User: The target is a DUF3343 domain-containing protein from Oscillibacter.

Target sequence: MRRRIPRCVVSFHTTAGAMAAERLCRREGLEGKLISVPRSITSDCGLAWSAPPELREILERRFREAGIEAAGFHALTL

Starting antibody Fv: VH: QITLKESGPTLVKPTQTLTLTCTVSGFSLTSAYVHWIRQPPGKALEWLGVIFDNGSTDYNAAFMSRLTITKDNSKNQVVLTMNNMDPVDTATYYCARSEISTMYFDYWGQGTLVTVSS VL: DIQMTQSPSSLSASVGDRVTITCKASQDINNSLAWYQQKPGKAPKLLIYDATTRATGVPDRFSGSGYGTDFTFTISSLQPEDIATYFCQQGYKLPLTFGQGTKLEIK

All structures and binding outcomes here are computational predictions, not measurements.

Numbering each chain sequentially, what does heavy-chain S101->E do?

Expert: Predicted binding is greatly reduced. In CDR-H3, this serine nestles against E22 and R23 on a target helix and hydrogen-bonds to both. The glutamate design has no reliable modelled placement, so its contacts are unknown, but a longer side chain may not fit.

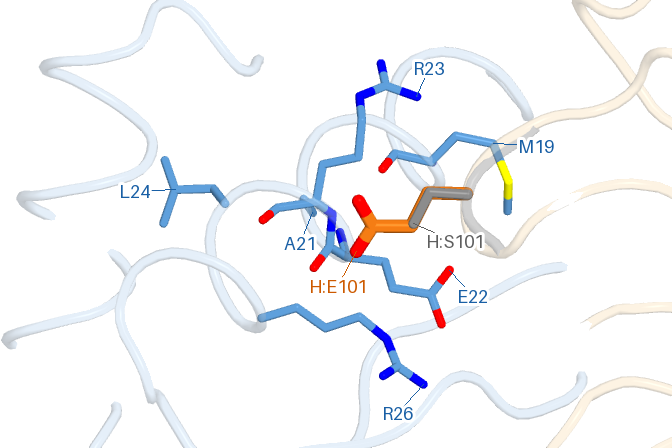
Heavy-chain S101->E overlaid on the starting pose near target E22 and R23, with the old side chain gray, the new one orange and target residues blue. Only one of the repeated predictions is pictured each time, with dashes for its possible hydrogen bonds; the description keeps to bonds found in a majority of the models.

User: What about heavy-chain S101->M?

Expert: Computed binding goes down sharply, again without a dependable pose. Methionine is uncharged, which suggests that size or the missing hydroxyl matters even without repulsion from target E22.

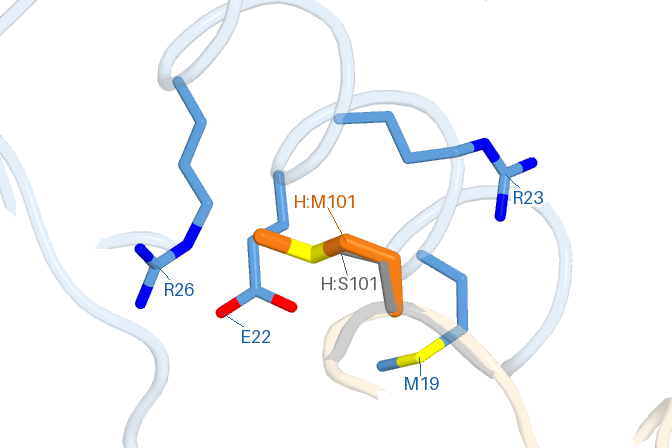
Heavy-chain S101->M overlaid on the starting pose beside target M19, E22, R23 and R26.

User: And heavy-chain S101->H?

Expert: The modelled interaction gets much weaker. Histidine can form hydrogen bonds, but its ring probably cannot approach the target helix as serine does. The pose is too uncertain to confirm this.

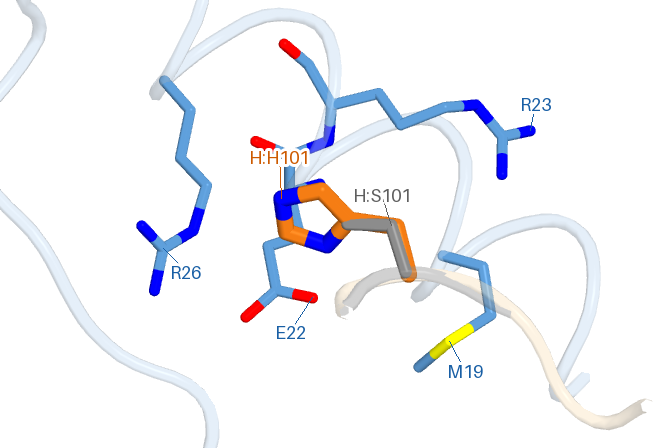
Heavy-chain S101->H superimposed on the starting pose, with target M19, E22, R23 and R26.

User: How does heavy-chain S101->D fare?

Expert: It is expected to hurt badly, and it too leaves the placement uncertain. Aspartate is short, but it would replace a hydrogen-bond donor with a negative charge beside target E22. The starting sequence remains the working design.

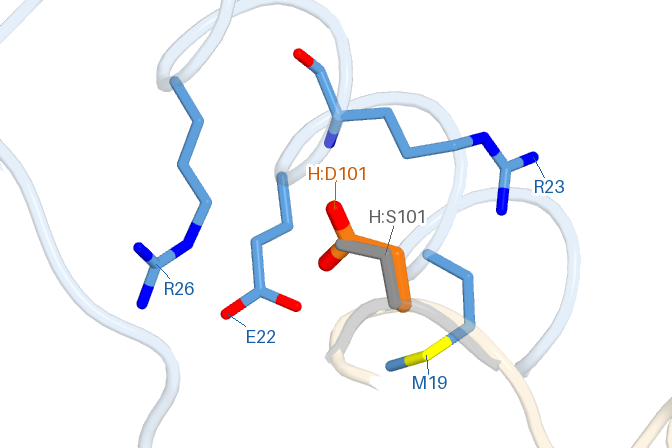
Heavy-chain S101->D laid onto the starting pose near target M19, E22, R23 and R26.

User: What happens with heavy-chain D58->A?

Expert: Predicted binding is greatly improved, and this becomes the working design. The CDR-H2 aspartate only grazes target S36, G46 and L47, and alanine stays in light contact with S36 and L47. The likely benefit is removing a charge that has no partner and lies beside a hydrophobic leucine.

Other contacts shift too. Heavy-chain N54, S56 and S101 now pack against target K33, I35 and M19, respectively. Hydrogen bonds from heavy-chain T57 to target S36 and from heavy-chain S101 to the target R23 backbone disappear, as does the packing of heavy-chain M103 against target T15.

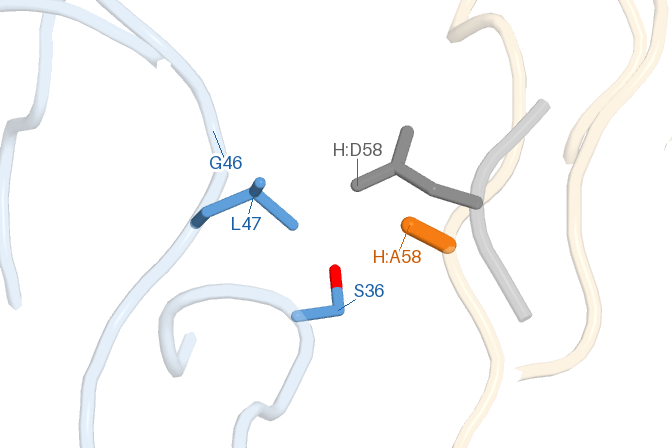
Heavy-chain D58->A beside target S36, G46 and L47.

User: From there, what does heavy-chain N54->S do?

Expert: Computed binding goes up, so the change is carried forward. Both residues rest against K33 on a target strand, but serine gives up asparagine's hydrogen bond to the target L34 backbone. A smaller side chain may sit more comfortably, though the contacts alone do not explain the gain.

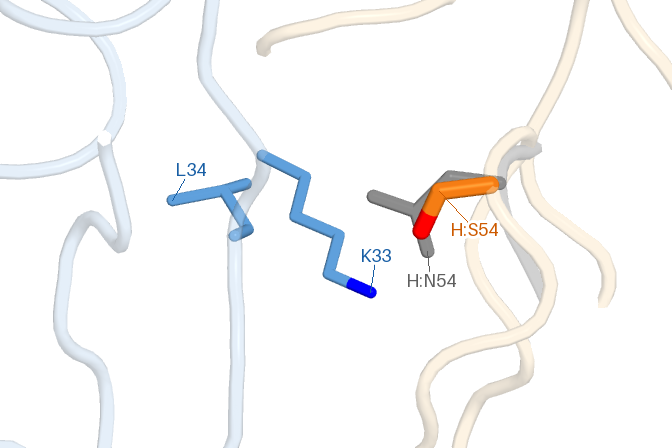
Heavy-chain N54->S next to target K33 and L34.

User: What about heavy-chain A58->I?

Expert: The modelled interaction gets weaker, and alanine stays. Isoleucine packs more fully against target S36 and L47. However, heavy-chain S56 loses its packing with target I35, and target C45 loses both its packing with light-chain K93 and its backbone hydrogen bond with light-chain L94. The added bulk may push neighboring contacts apart.

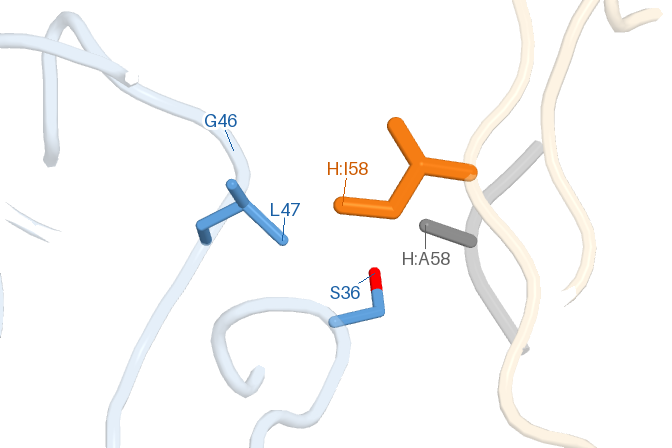
Heavy-chain A58->I with target S36, G46 and L47.

User: And heavy-chain T57->K?

Expert: Predicted binding is greatly reduced, so threonine is kept. Either residue merely brushes target S36, and the contacts offer no explanation. Beta-branched threonine might support the shape of CDR-H2, or the added charge might be unfavorable.

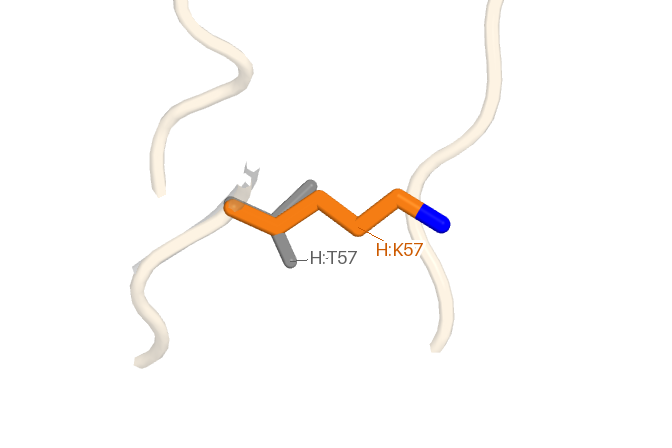
A close-up of heavy-chain T57->K.

User: How does heavy-chain Y33->L compare?

Expert: Computed binding goes down steeply. The CDR-H1 tyrosine hydrogen-bonds to target E22, whereas leucine has no hydroxyl and only skims target M19. Target E22 also loses its packing with heavy-chain I100 and its bond to the heavy-chain S101 backbone. New packing of heavy-chain A58 against target S36 and light-chain L94 against target G46 apparently cannot compensate, and tyrosine stays.

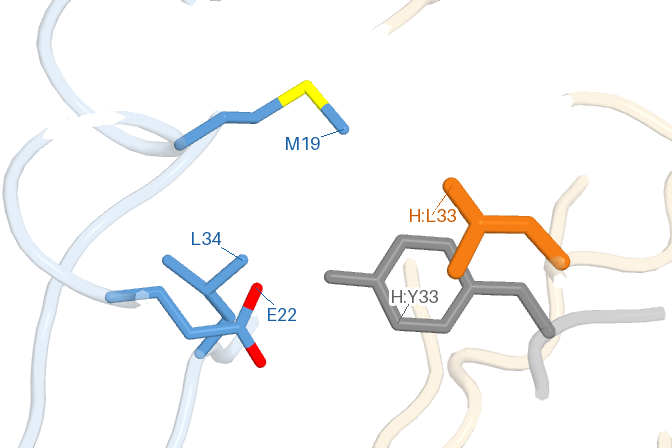
Heavy-chain Y33->L among target M19, E22 and L34.

User: What does light-chain Y92->F do?

Expert: Predicted binding is essentially unchanged, and the working design keeps tyrosine. Both rings at this CDR-L3 position lie against target T14, while the backbone hydrogen-bonds to target T15, so the hydroxyl seems dispensable. Light-chain L94 gains contact with target G46 without evident benefit.

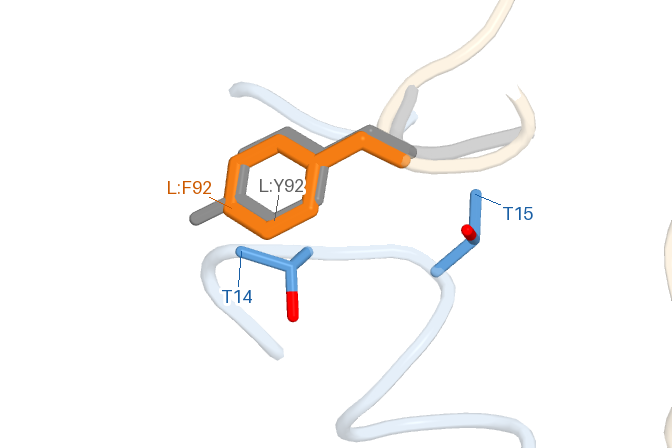
Light-chain Y92->F beside target T14 and T15.

User: What about heavy-chain S56->W?

Expert: This change is expected to hurt a great deal. Serine sits against target I35, and tryptophan extends to target R2 and K33 as well. Despite touching more of the target, the large ring may crowd CDR-H2 where it meets the strand.

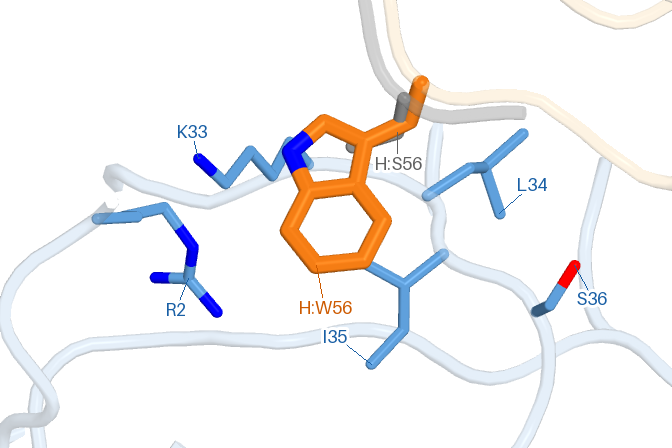
Heavy-chain S56->W with target R2, K33, L34, I35 and S36.

User: And heavy-chain S56->M?

Expert: The modelled interaction gets weaker, though less severely than with tryptophan. Methionine contacts target K33 as well as I35, while heavy-chain I100 loses its packing against target E22. Both designs suggest that this position suits a small residue, with a flexible chain easier to accommodate than a rigid ring. Serine remains.

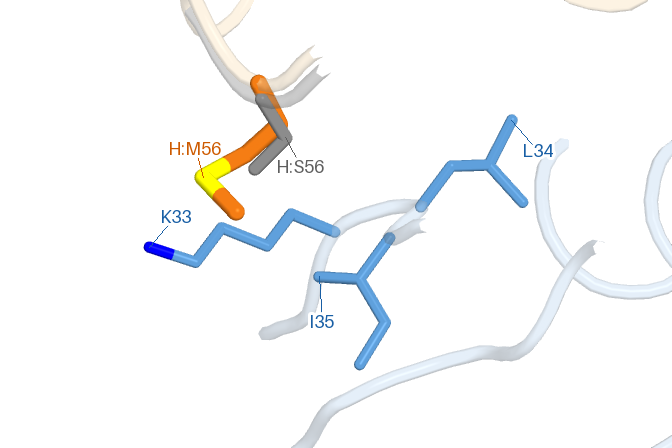
Heavy-chain S56->M near target K33, L34 and I35.

User: How does light-chain S32->N fare?

Expert: Computed binding holds about level, and the change is not kept. The CDR-L1 serine has no consistent target contact, and asparagine only just reaches target A16, probably too little to matter.

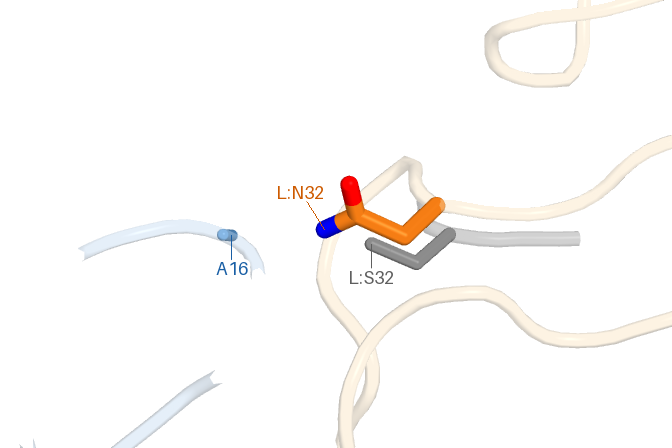
Light-chain S32->N near target A16.

User: What happens with light-chain Y92->D?

Expert: Predicted binding is improved, making this the working design. Aspartate retains the packing against target T14 and the backbone-to-backbone hydrogen bond with target T15, but drops the other bond to T15. Light-chain L94 gains packing with target G46, while heavy-chain S56 loses it with target I35. The G46 contact also appears with phenylalanine, so it is unlikely to explain the gain alone. A smaller or negatively charged residue may suit this site, but the contacts do not show why.

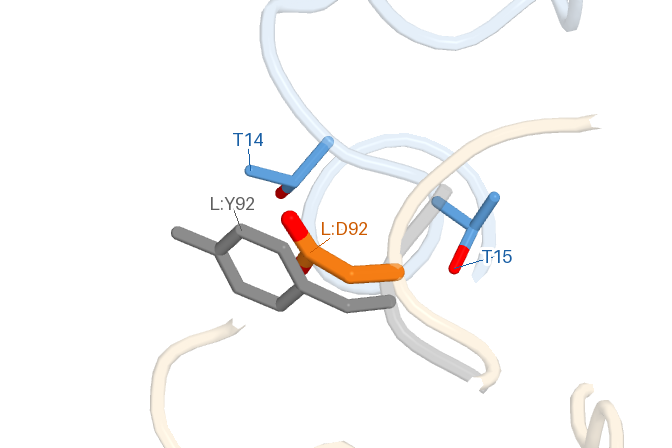
Light-chain Y92->D next to target T14 and T15.

User: What about heavy-chain F52->L?

Expert: The modelled interaction gets much weaker, so phenylalanine stays. Its ring spans target L34 and L47, whereas leucine reaches only L34. This hydrophobic patch seems to need a side chain broad enough to cover both.

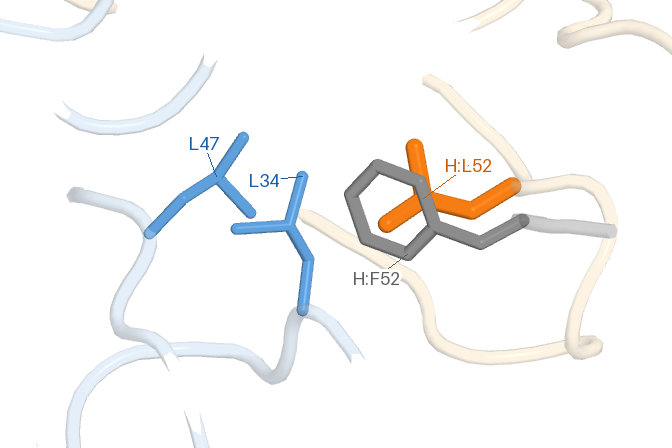
Heavy-chain F52->L with target L34 and L47.

User: And light-chain D92->R?

Expert: Computed binding goes down, and aspartate is retained. Arginine keeps the contacts with target T14 and T15 and even restores the other hydrogen bond to T15, so contacts do not account for the loss. A preference for negative charge or a short side chain would fit all the residues compared here.

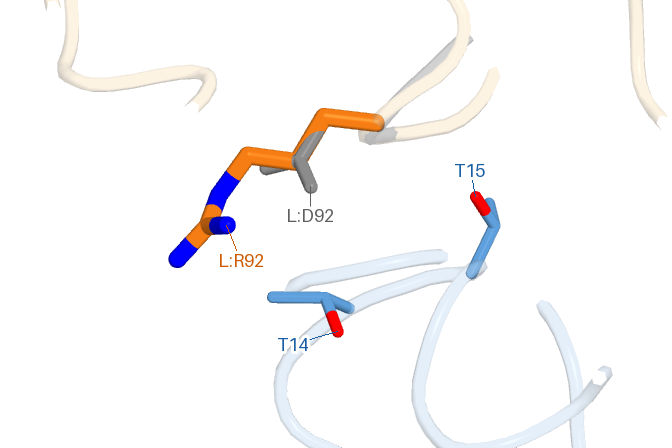
Light-chain D92->R beside target T14 and T15.

User: Which design ranks highest overall?

Expert: The one combining heavy-chain D58->A, heavy-chain N54->S and light-chain Y92->D. Its predicted binding is greatly improved over the start, and its interface is modelled with confidence.

Its sequence: VH: QITLKESGPTLVKPTQTLTLTCTVSGFSLTSAYVHWIRQPPGKALEWLGVIFDSGSTAYNAAFMSRLTITKDNSKNQVVLTMNNMDPVDTATYYCARSEISTMYFDYWGQGTLVTVSS VL: DIQMTQSPSSLSASVGDRVTITCKASQDINNSLAWYQQKPGKAPKLLIYDATTRATGVPDRFSGSGYGTDFTFTISSLQPEDIATYFCQQGDKLPLTFGQGTKLEIK

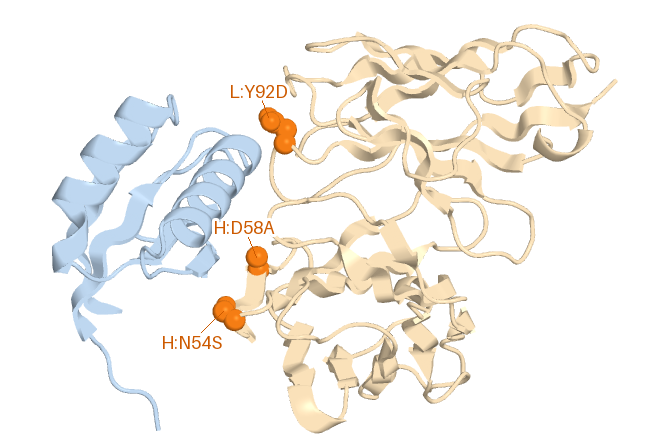
The whole final complex, with the target pale blue, the binder pale orange and side chains that differ from the start as orange spheres.

User: What does this target want from a binder?

Expert: At the target helix, the predictions favor hydroxyl-bearing heavy-chain Y33 and S101, both hydrogen-bonded to target E22. Around them, heavy-chain I100 packs against target E22 and R26, heavy-chain M103 meets target M19, and heavy-chain D53 forms a salt bridge with target R26, although no design varies those three.

Along the target strands, they favor aromatic heavy-chain F52 over target L34 and L47, accompanied by small heavy-chain S54, S56 and A58, with heavy-chain T57 preserved. Aspartate is preferred at light-chain 92, beside target T14 and T15, while light-chain K93 and L94 cover the target stretch from D44 to L47.

The predictions argue against enlarging heavy-chain S101 or S56, putting aspartate or bulk at heavy-chain 58, trading heavy-chain Y33 or F52 for leucine, and placing long, positively charged residues at heavy-chain 57 or light-chain 92. Extra contact from a bigger side chain is not, by itself, expected to help.